Researcher: The target is a YlbF family regulator from Limisphaerales.

Target sequence: MSQSDAIGQKTRELCETILEDAGFKSAQQRIQAFLEDEKARTQYEEVVRLGQSLRRKQQFGEPLSEEEIEQFEKAREELLANEVARGFLDAQTELEEMRQAIQQQVALTMELGRMPTREDMDGCGCGSGCGCH

Starting nanobody, numbered sequentially: EVQLVESGGGLVQPGGSLRLSCTASGMLLGMYNVGWYRQAPGNQRELAATITATGRIKYADSVKGRFTISRDKNTVYLQMNSLKPEDTAVYYCHLIDRFGLFSLEHYWGQGTQVTVSS

The predicted pose of the binder on its target:
Amino acid sequence: MSQSDAIGQKTRELCETILEDAGFKSAQQRIQAFLEDEKARTQYEEVVRLGQSLRRKQQFGEPLSEEEIEQFEKAREELLANEVARGFLDAQTELEEMRQAIQQQVALTMELGRMPTREDMDGCGCGSGCGCH
Amino acid sequence: EVQLVESGGGLVQPGGSLRLSCTASGMLLGMYNVGWYRQAPGNQRELAATITATGRIKYADSVKGRFTISRDKNTVYLQMNSLKPEDTAVYYCHLIDRFGLFSLEHYWGQGTQVTVSS
Repeated sequence: MSQSDAIGQKTRELCETILEDAGFKSAQQRIQAFLEDEKARTQYEEVVRLGQSLRRKQQFGEPLSEEEIEQFEKAREELLANEVARGFLDAQTELEEMRQAIQQQVALTMELGRMPTREDMDGCGCGSGCGCH
Repeated sequence: EVQLVESGGGLVQPGGSLRLSCTASGMLLGMYNVGWYRQAPGNQRELAATITATGRIKYADSVKGRFTISRDKNTVYLQMNSLKPEDTAVYYCHLIDRFGLFSLEHYWGQGTQVTVSS
């Protein structure tokens, strides 16, 4: 259909614009820097491993010692003091926000039959386009 | 299974204050972004405030200067001052948690009603 061809072309143009976006490039660079930084990766993996262990104990009703919780909190504090790790966490958030804004604008446009306002865009479309259920 | 439980809603007069709390059972020990959304009758759910794992905070323009988001280990707070009738809504806690290097999980609470009326 000719209208689907035009939509496809604009979609390709959107993707090209995303790739050229300074914020997108900056986020990718911070993610790459994290992946190349052994210390930051090790710190992140330690926090994840400790957190998953504690959550598993909670799931199975096992007691959590104060020492284990303090160990996790200390590891998390050390991770958040690492600028490369903070950059990674911030980049993930920025990319998720960009993805959600794009997805929501498309979904709301189709649902509302008009261009969404900024107030429309501030909400998560959990009932329709967000996939919350 | 993560559950988010909101509390602190209620009826308050214009100009009053409320403090909302959101507690995450079973998910307290992760790296998470968390925020508050609100939905008035007949409207779509909209962002009010967020705080990321690294401490970055954002507010909707309509609540800036009146609302303050904060967090401790397992609880996220929304302090709402100078409340207006337009703040009347169900307030939902939203959490994005990380279980792995690139794994993100989204969770929503059941909501707590805030009513600002004379």

Modeller: All structures and binding effects here are computed with a model, not measured.

Researcher: What does p.Phe99Trp do in the binder's CDR3?

Modeller: It is predicted to improve binding and becomes the incumbent. The larger ring keeps the backbone hydrogen bond to target Gln52 and now lies against that residue instead of Arg55. Binder Leu29 takes up contact with Arg55, so the benefit may be partly indirect.

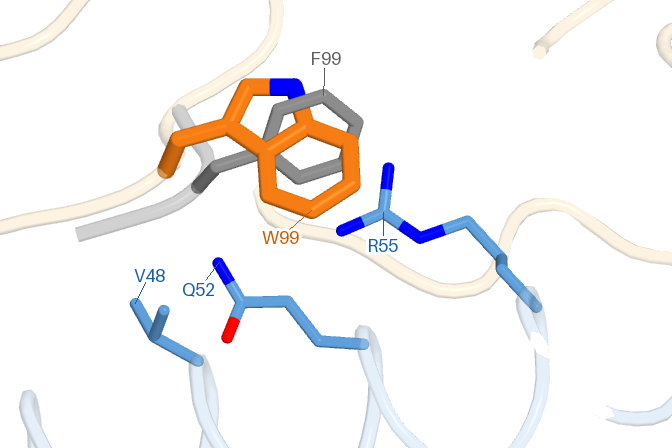
Substitution p.Phe99Trp, with the old side chain gray, the new orange, and target Val48, Gln52 and Arg55 blue. Only one of the repeated predictions is pictured each time, with dashes for its possible hydrogen bonds; the text counts only contacts that most of the models share.

Researcher: Next come p.Tyr32Ala in CDR1, p.Ala53Val in CDR2 and p.Arg98Met in CDR3.

Modeller: Predicted binding is stronger, and all three carry forward. Val53 reaches target Leu89, a suitably hydrophobic partner. Ala32 gives up a hydrogen bond to target Arg55, while Met98 trades arginine's contacts with Tyr44, Leu89 and Gln92 for a backbone bond to Tyr44. The binder also shifts position, so no single substitution earns the credit.

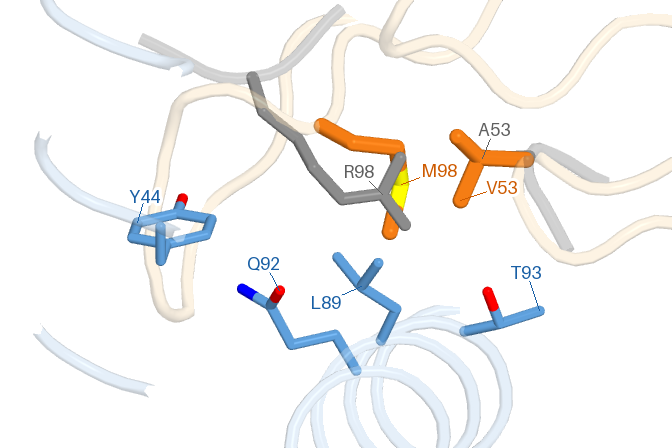
Substitutions p.Arg98Met and p.Ala53Val with target Tyr44, Leu89, Gln92 and Thr93.

Researcher: And p.Thr54Ile in CDR2, with p.Gly100Arg and p.Leu101Tyr in CDR3?

Modeller: They are predicted to impair binding. Ile54 still rests against target Arg86, Leu89 and Asp90, but loses threonine's hydrogen bonds to Arg86 and Asp90. That may outweigh Tyr101's added contacts with target Phe34 and Tyr44. Arg100 merely keeps glycine's backbone bond.

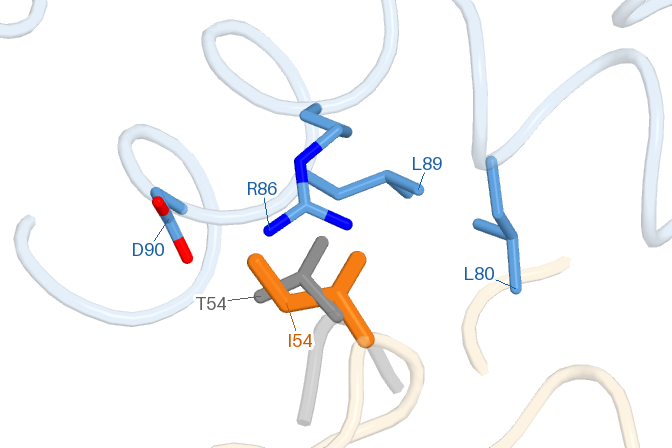
Substitution p.Thr54Ile with target Leu80, Arg86, Leu89 and Asp90.

Researcher: What about p.Leu101Gly alone?

Modeller: It is predicted to be tolerated, with no clear gain, so the incumbent stays. Contact with target Phe88 disappears and a backbone bond to Gln92 forms. The leucine side chain appears dispensable in this pose.

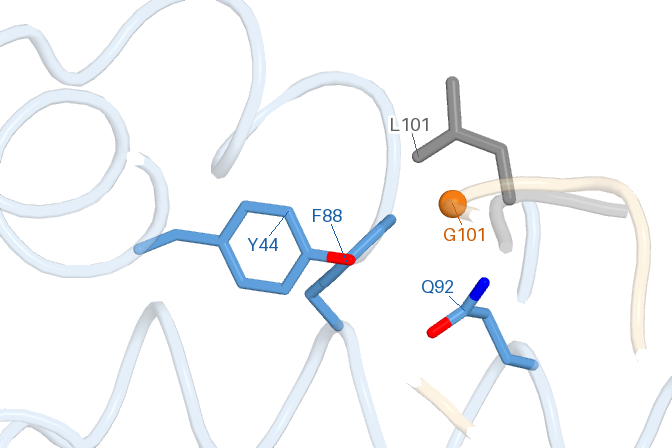
Substitution p.Leu101Gly with target Tyr44, Phe88 and Gln92.

Researcher: Suppose we combine p.Thr54Ser, p.Leu101His and p.Ser103Asp.

Modeller: The set is predicted to destabilize the complex, despite a salt bridge from Asp103 to target Arg99. Ser54 still bonds to target Asp90 but no longer sits against Leu89, suggesting that threonine's methyl group helps. His101 makes only glancing contacts.

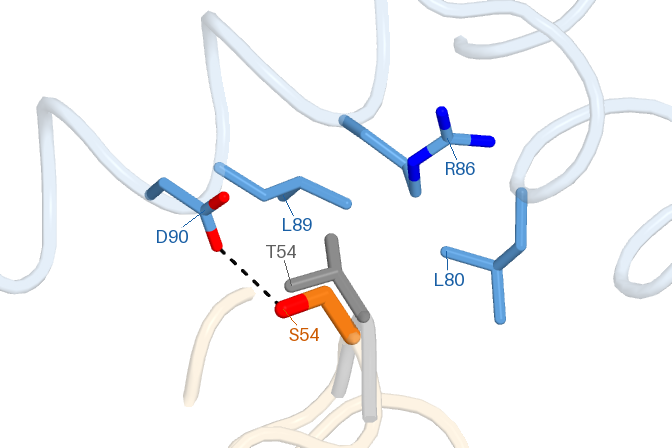
Substitution p.Thr54Ser with target Leu80, Arg86, Leu89 and Asp90.

Researcher: How does p.Phe102Tyr fare in CDR3?

Modeller: Predicted binding is essentially unchanged, and it is not kept. Phe102 only grazes the target here. Tyrosine adds a backbone bond to target Arg99, while binder Leu28 loses one to Gln58.

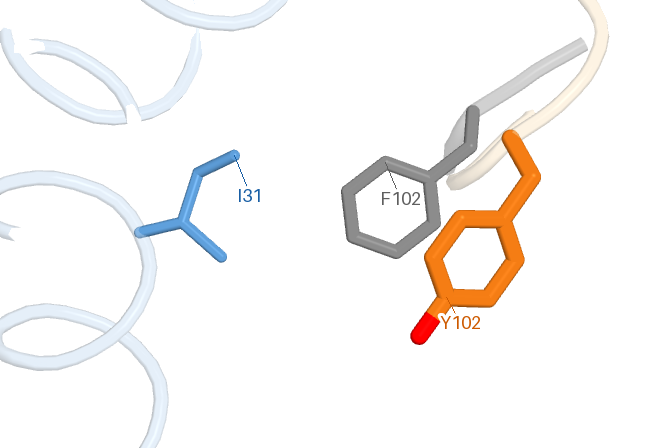
Substitution p.Phe102Tyr with target Ile31.

Researcher: Consider p.Met27His and p.Asn33Leu in CDR1, plus p.Lys58Gln in CDR2.

Modeller: Predicted binding is much weaker. His27 loses methionine's packing against target Arg55. Leu33 touches target Thr93 but cannot hydrogen-bond to it as asparagine does, and the neutral glutamine forfeits lysine's salt bridge to Glu97. Any of these losses could contribute.

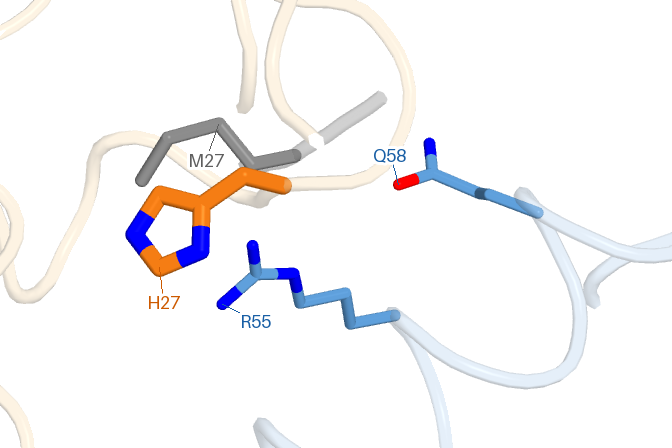
Substitution p.Met27His with target Arg55 and Gln58.

Researcher: What follows from p.Leu28Phe in CDR1, with p.Thr54Gly and p.Leu101Arg?

Modeller: They are predicted to be severely damaging. Phe28 adds contact with target Leu54, but Gly54 and Arg101 have no steady partners, and binder Arg56 loses its salt bridge to Asp90. Since position 101 tolerates glycine, losing Thr54 is a plausible cause, though arginine could carry its own cost.

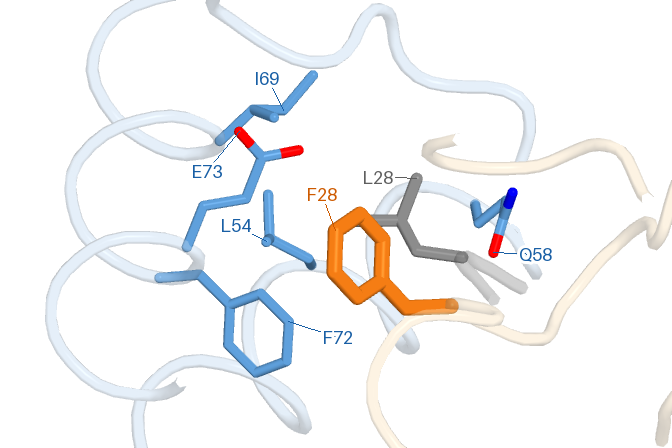
Substitution p.Leu28Phe with target Leu54, Gln58, Ile69, Phe72 and Glu73.

Researcher: Take p.Gly30Tyr in CDR1, with p.Met98Ser and p.Leu101Phe.

Modeller: These are predicted to impair binding sharply. Tyr30 gains contacts with target Phe72, Glu73 and Arg76, and Phe101 retains Phe88. However, Ser98 loses the backbone bond to target Tyr44, and binder Leu28 lets go of Gln58 and Phe72. The new ring at position 30 may displace its own loop.

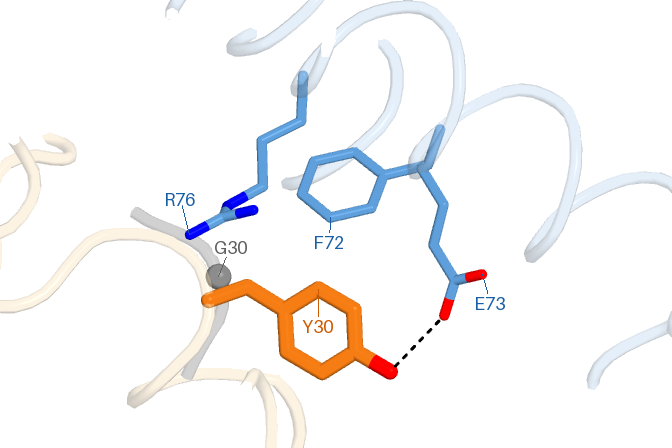
Substitution p.Gly30Tyr with target Phe72, Glu73 and Arg76.

Researcher: What of p.Asn33Lys, with p.Arg56Leu and p.Lys58Pro in CDR2?

Modeller: The combination is predicted to destabilize the complex greatly, and the binder moves. Lys33 swaps the bond to target Thr93 for a salt bridge to Glu97, but Leu56 and Pro58 abandon the bridges to Asp90 and Glu97. This acidic stretch probably favors the original positive pair, and proline may also distort the backbone.

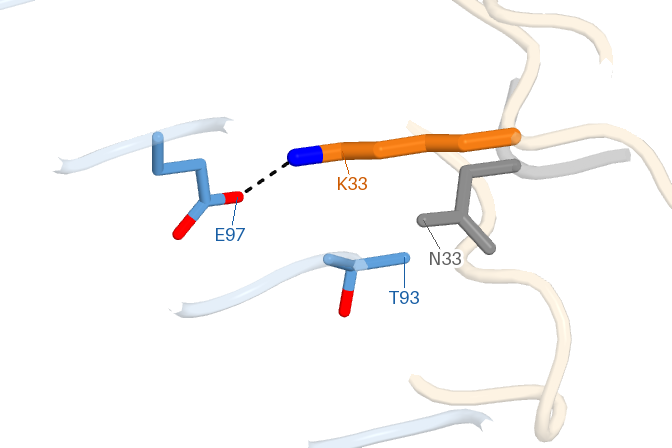
Substitution p.Asn33Lys with target Thr93 and Glu97.

Researcher: And p.Asn33Thr, p.Trp99Arg and p.Ser103Gln together?

Modeller: Predicted binding is far weaker. Trp99 now lies across target Val47, Val48, Gly51, Arg55 and Phe72. Arginine keeps only Val48 from that largely nonpolar patch and puts a positive charge near Arg55, a likely mismatch. Thr33 also loses the bond to target Thr93, while Gln103 gains contact with target Arg99.

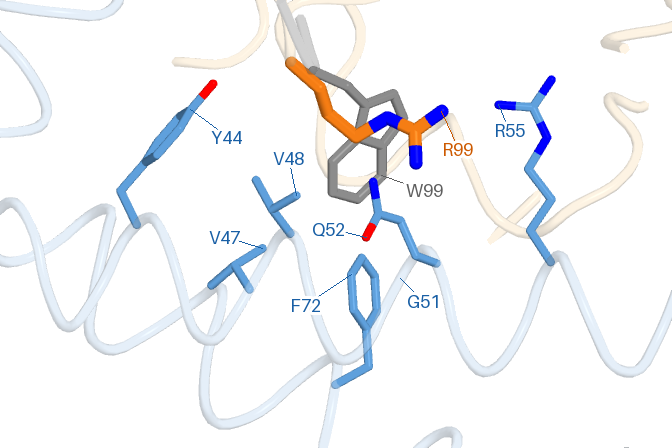
Substitution p.Trp99Arg with target Tyr44, Val47, Val48, Gly51, Arg55 and Phe72.

Researcher: How about p.Leu28Arg and p.Asn33Ile, with p.Asp97Gly in CDR3?

Modeller: They are predicted to be damaging. Gly97 removes the salt bridge to target Arg55, and Ile33 touches Thr93 without a hydrogen bond. Arg28 lies against target Leu54 and Phe72 but drops the backbone bond to Gln58. Packing seems not to replace those polar links.

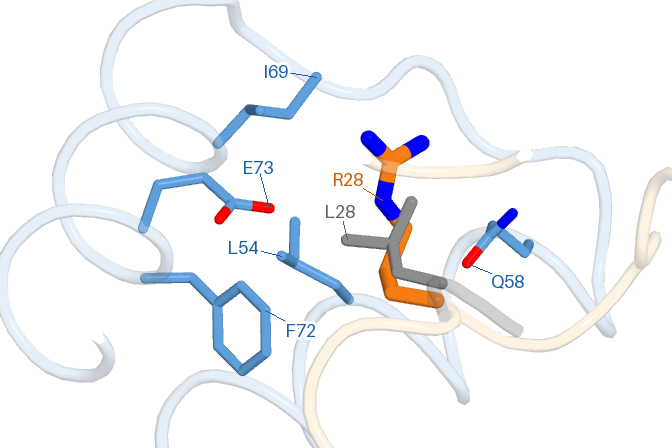
Substitution p.Leu28Arg with target Leu54, Gln58, Ile69, Phe72 and Glu73.

Researcher: What happens with p.Met27Leu, p.Asn33Ser and p.Met98Leu?

Modeller: Conservative as they look, they are predicted to impair binding severely. Leu27 leaves target Arg55 and Gln58 for Leu54 and Phe72. Ser33 seems too short to bond with target Thr93, and Leu98 loses the backbone bond to Tyr44.

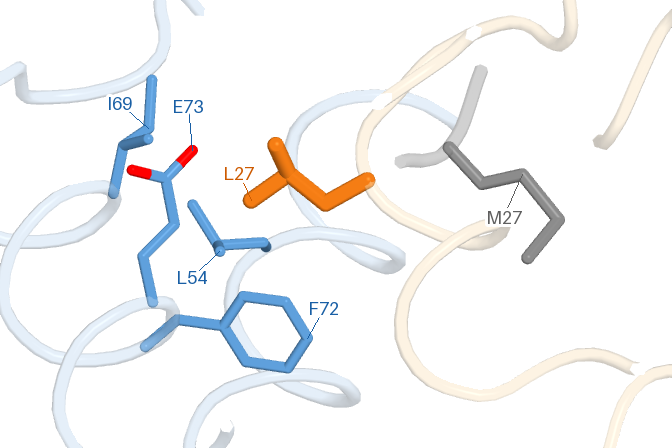
Substitution p.Met27Leu, with the old binder laid onto the new pose, beside target Leu54, Ile69, Phe72 and Glu73.

Researcher: Then p.Leu28Pro, p.Thr52Ala in CDR2, and p.Leu101Glu?

Modeller: Predicted binding is weaker. Pro28 loses both target Phe72 and the backbone bond to Gln58, perhaps because proline lacks an amide hydrogen and restricts the loop. Glu101 leaves target Phe88, while position 52 only brushes Thr93 either way.

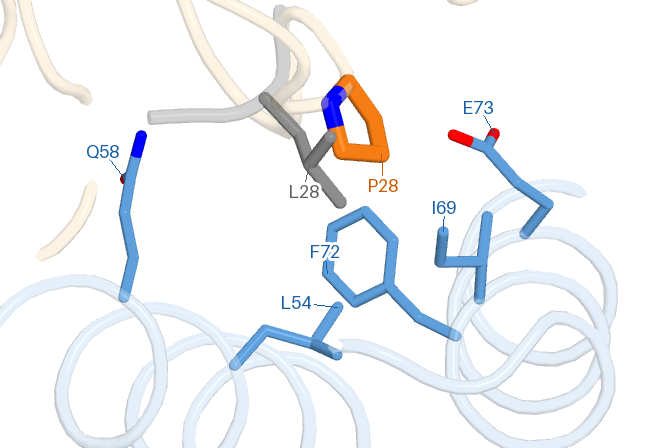
Substitution p.Leu28Pro with target Leu54, Gln58, Ile69, Phe72 and Glu73.

Researcher: What about p.Val53Ala, p.Arg56Asn and p.Leu101Lys?

Modeller: This trio is predicted to destabilize the complex. Ala53 no longer reaches target Leu89, neutral Asn56 cannot form arginine's salt bridge to Asp90, and Lys101 leaves Phe88. That fits a preference for both nonpolar bulk and positive charge in CDR2, without separating them.

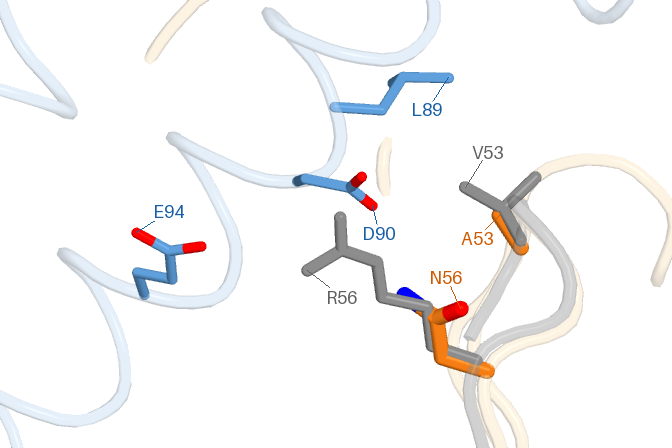
Substitutions p.Arg56Asn and p.Val53Ala with target Leu89, Asp90 and Glu94.

Researcher: Consider p.Trp99Phe, p.Gly100Thr and p.Glu105Pro, all in CDR3.

Modeller: They are predicted to be advantageous and give a new incumbent. Phe99 keeps target Val47 and Val48, but trades Gly51, Arg55 and Phe72 for packing with Tyr44, Leu79 and Leu89. Binder Leu28 takes over Gly51 and Arg55. The backbone bond at position 100 moves from target Gln92 to Tyr44, and Pro105, with no steady contact, may stiffen the loop. This undoes the first substitution, so the preferred ring may depend on its neighbors.

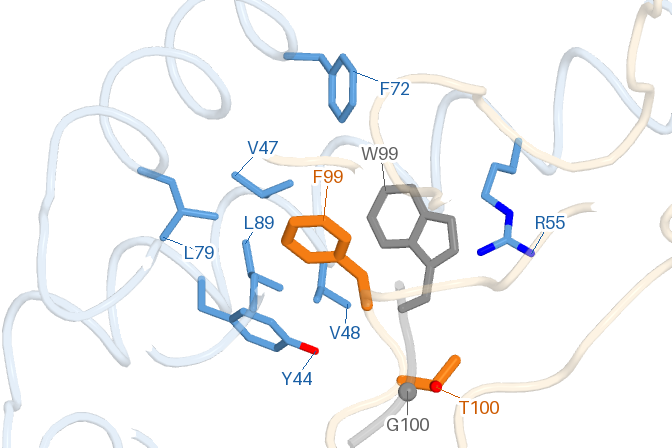
Substitutions p.Trp99Phe and p.Gly100Thr with target Tyr44, Val47, Val48, Leu79 and Leu89.

Researcher: And p.Val53Tyr, p.Leu101Tyr and p.Phe102Tyr?

Modeller: Predicted binding is much weaker. Tyr53 adds contact with target Leu80 but loses a backbone bond to Arg76, and Tyr101 loses its backbone bonds to Tyr44 and Gln92. Phe102 now nestles among target Ile31, Leu35, Phe88 and Gln92, all of which tyrosine abandons. The hydroxyl tolerated earlier may not suit this mostly hydrophobic setting.

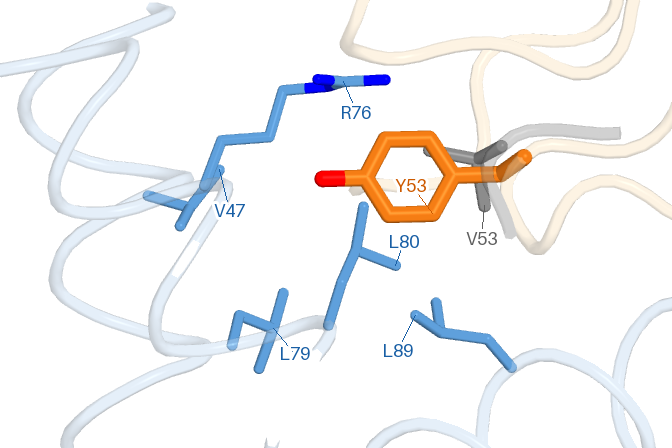
Substitution p.Val53Tyr with target Val47, Arg76, Leu79, Leu80 and Leu89.

Researcher: What does p.Leu104Ser do in CDR3?

Modeller: It is predicted to impair binding. The small polar side chain touches target Glu96 instead of Gln92, and binder Leu101 loses its hold on Tyr44. Leucine probably helps seat the loop.

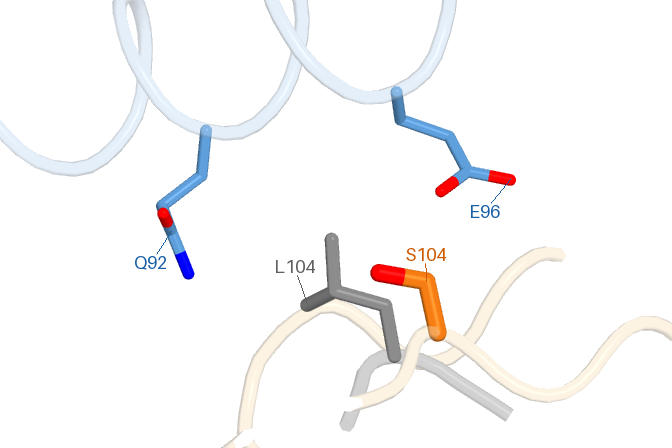
Substitution p.Leu104Ser with target Gln92 and Glu96.

Researcher: Which design is best overall?

Modeller: The incumbent, with p.Tyr32Ala, p.Ala53Val, p.Arg98Met, p.Gly100Thr and p.Glu105Pro relative to the start. Its predicted binding is far stronger, and its modelled interface is confident.

Final sequence: EVQLVESGGGLVQPGGSLRLSCTASGMLLGMANVGWYRQAPGNQRELAATITVTGRIKYADSVKGRFTISRDKNTVYLQMNSLKPEDTAVYYCHLIDMFTLFSLPHYWGQGTQVTVSS

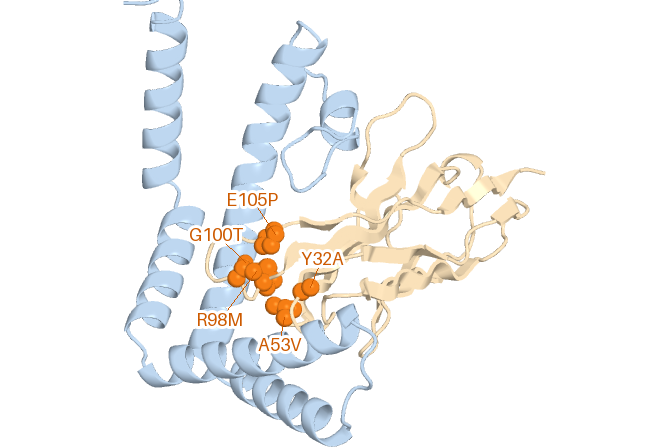
The final complex, with the target pale blue, the binder pale orange, and side chains that differ from the start as orange spheres.

Researcher: So what does this target want from a binder?

Modeller: The predictions favor a hydrophobic CDR3: an aromatic ring at 99 against target Tyr44, Val47 and Val48, Phe102 near Phe88, Leu104 against Gln92, and Met98 with its backbone bonded to Tyr44. In CDR1, they favor Met27 and Leu28 beside target Arg55, and in CDR2, Val53 against Leu89.

Polar partners complete the fit: binder Asn33 for target Thr93, Thr54 for Asp90, Asp97 for Arg55, and positive Arg56 and Lys58 for Asp90, Glu94 and Glu97. The predictions argue against removing those partners, placing positive charge at 99, shrinking Leu104, or adding bulk at 30 and 53. Most of these preferences are inferred from grouped substitutions, so individual contributions remain uncertain.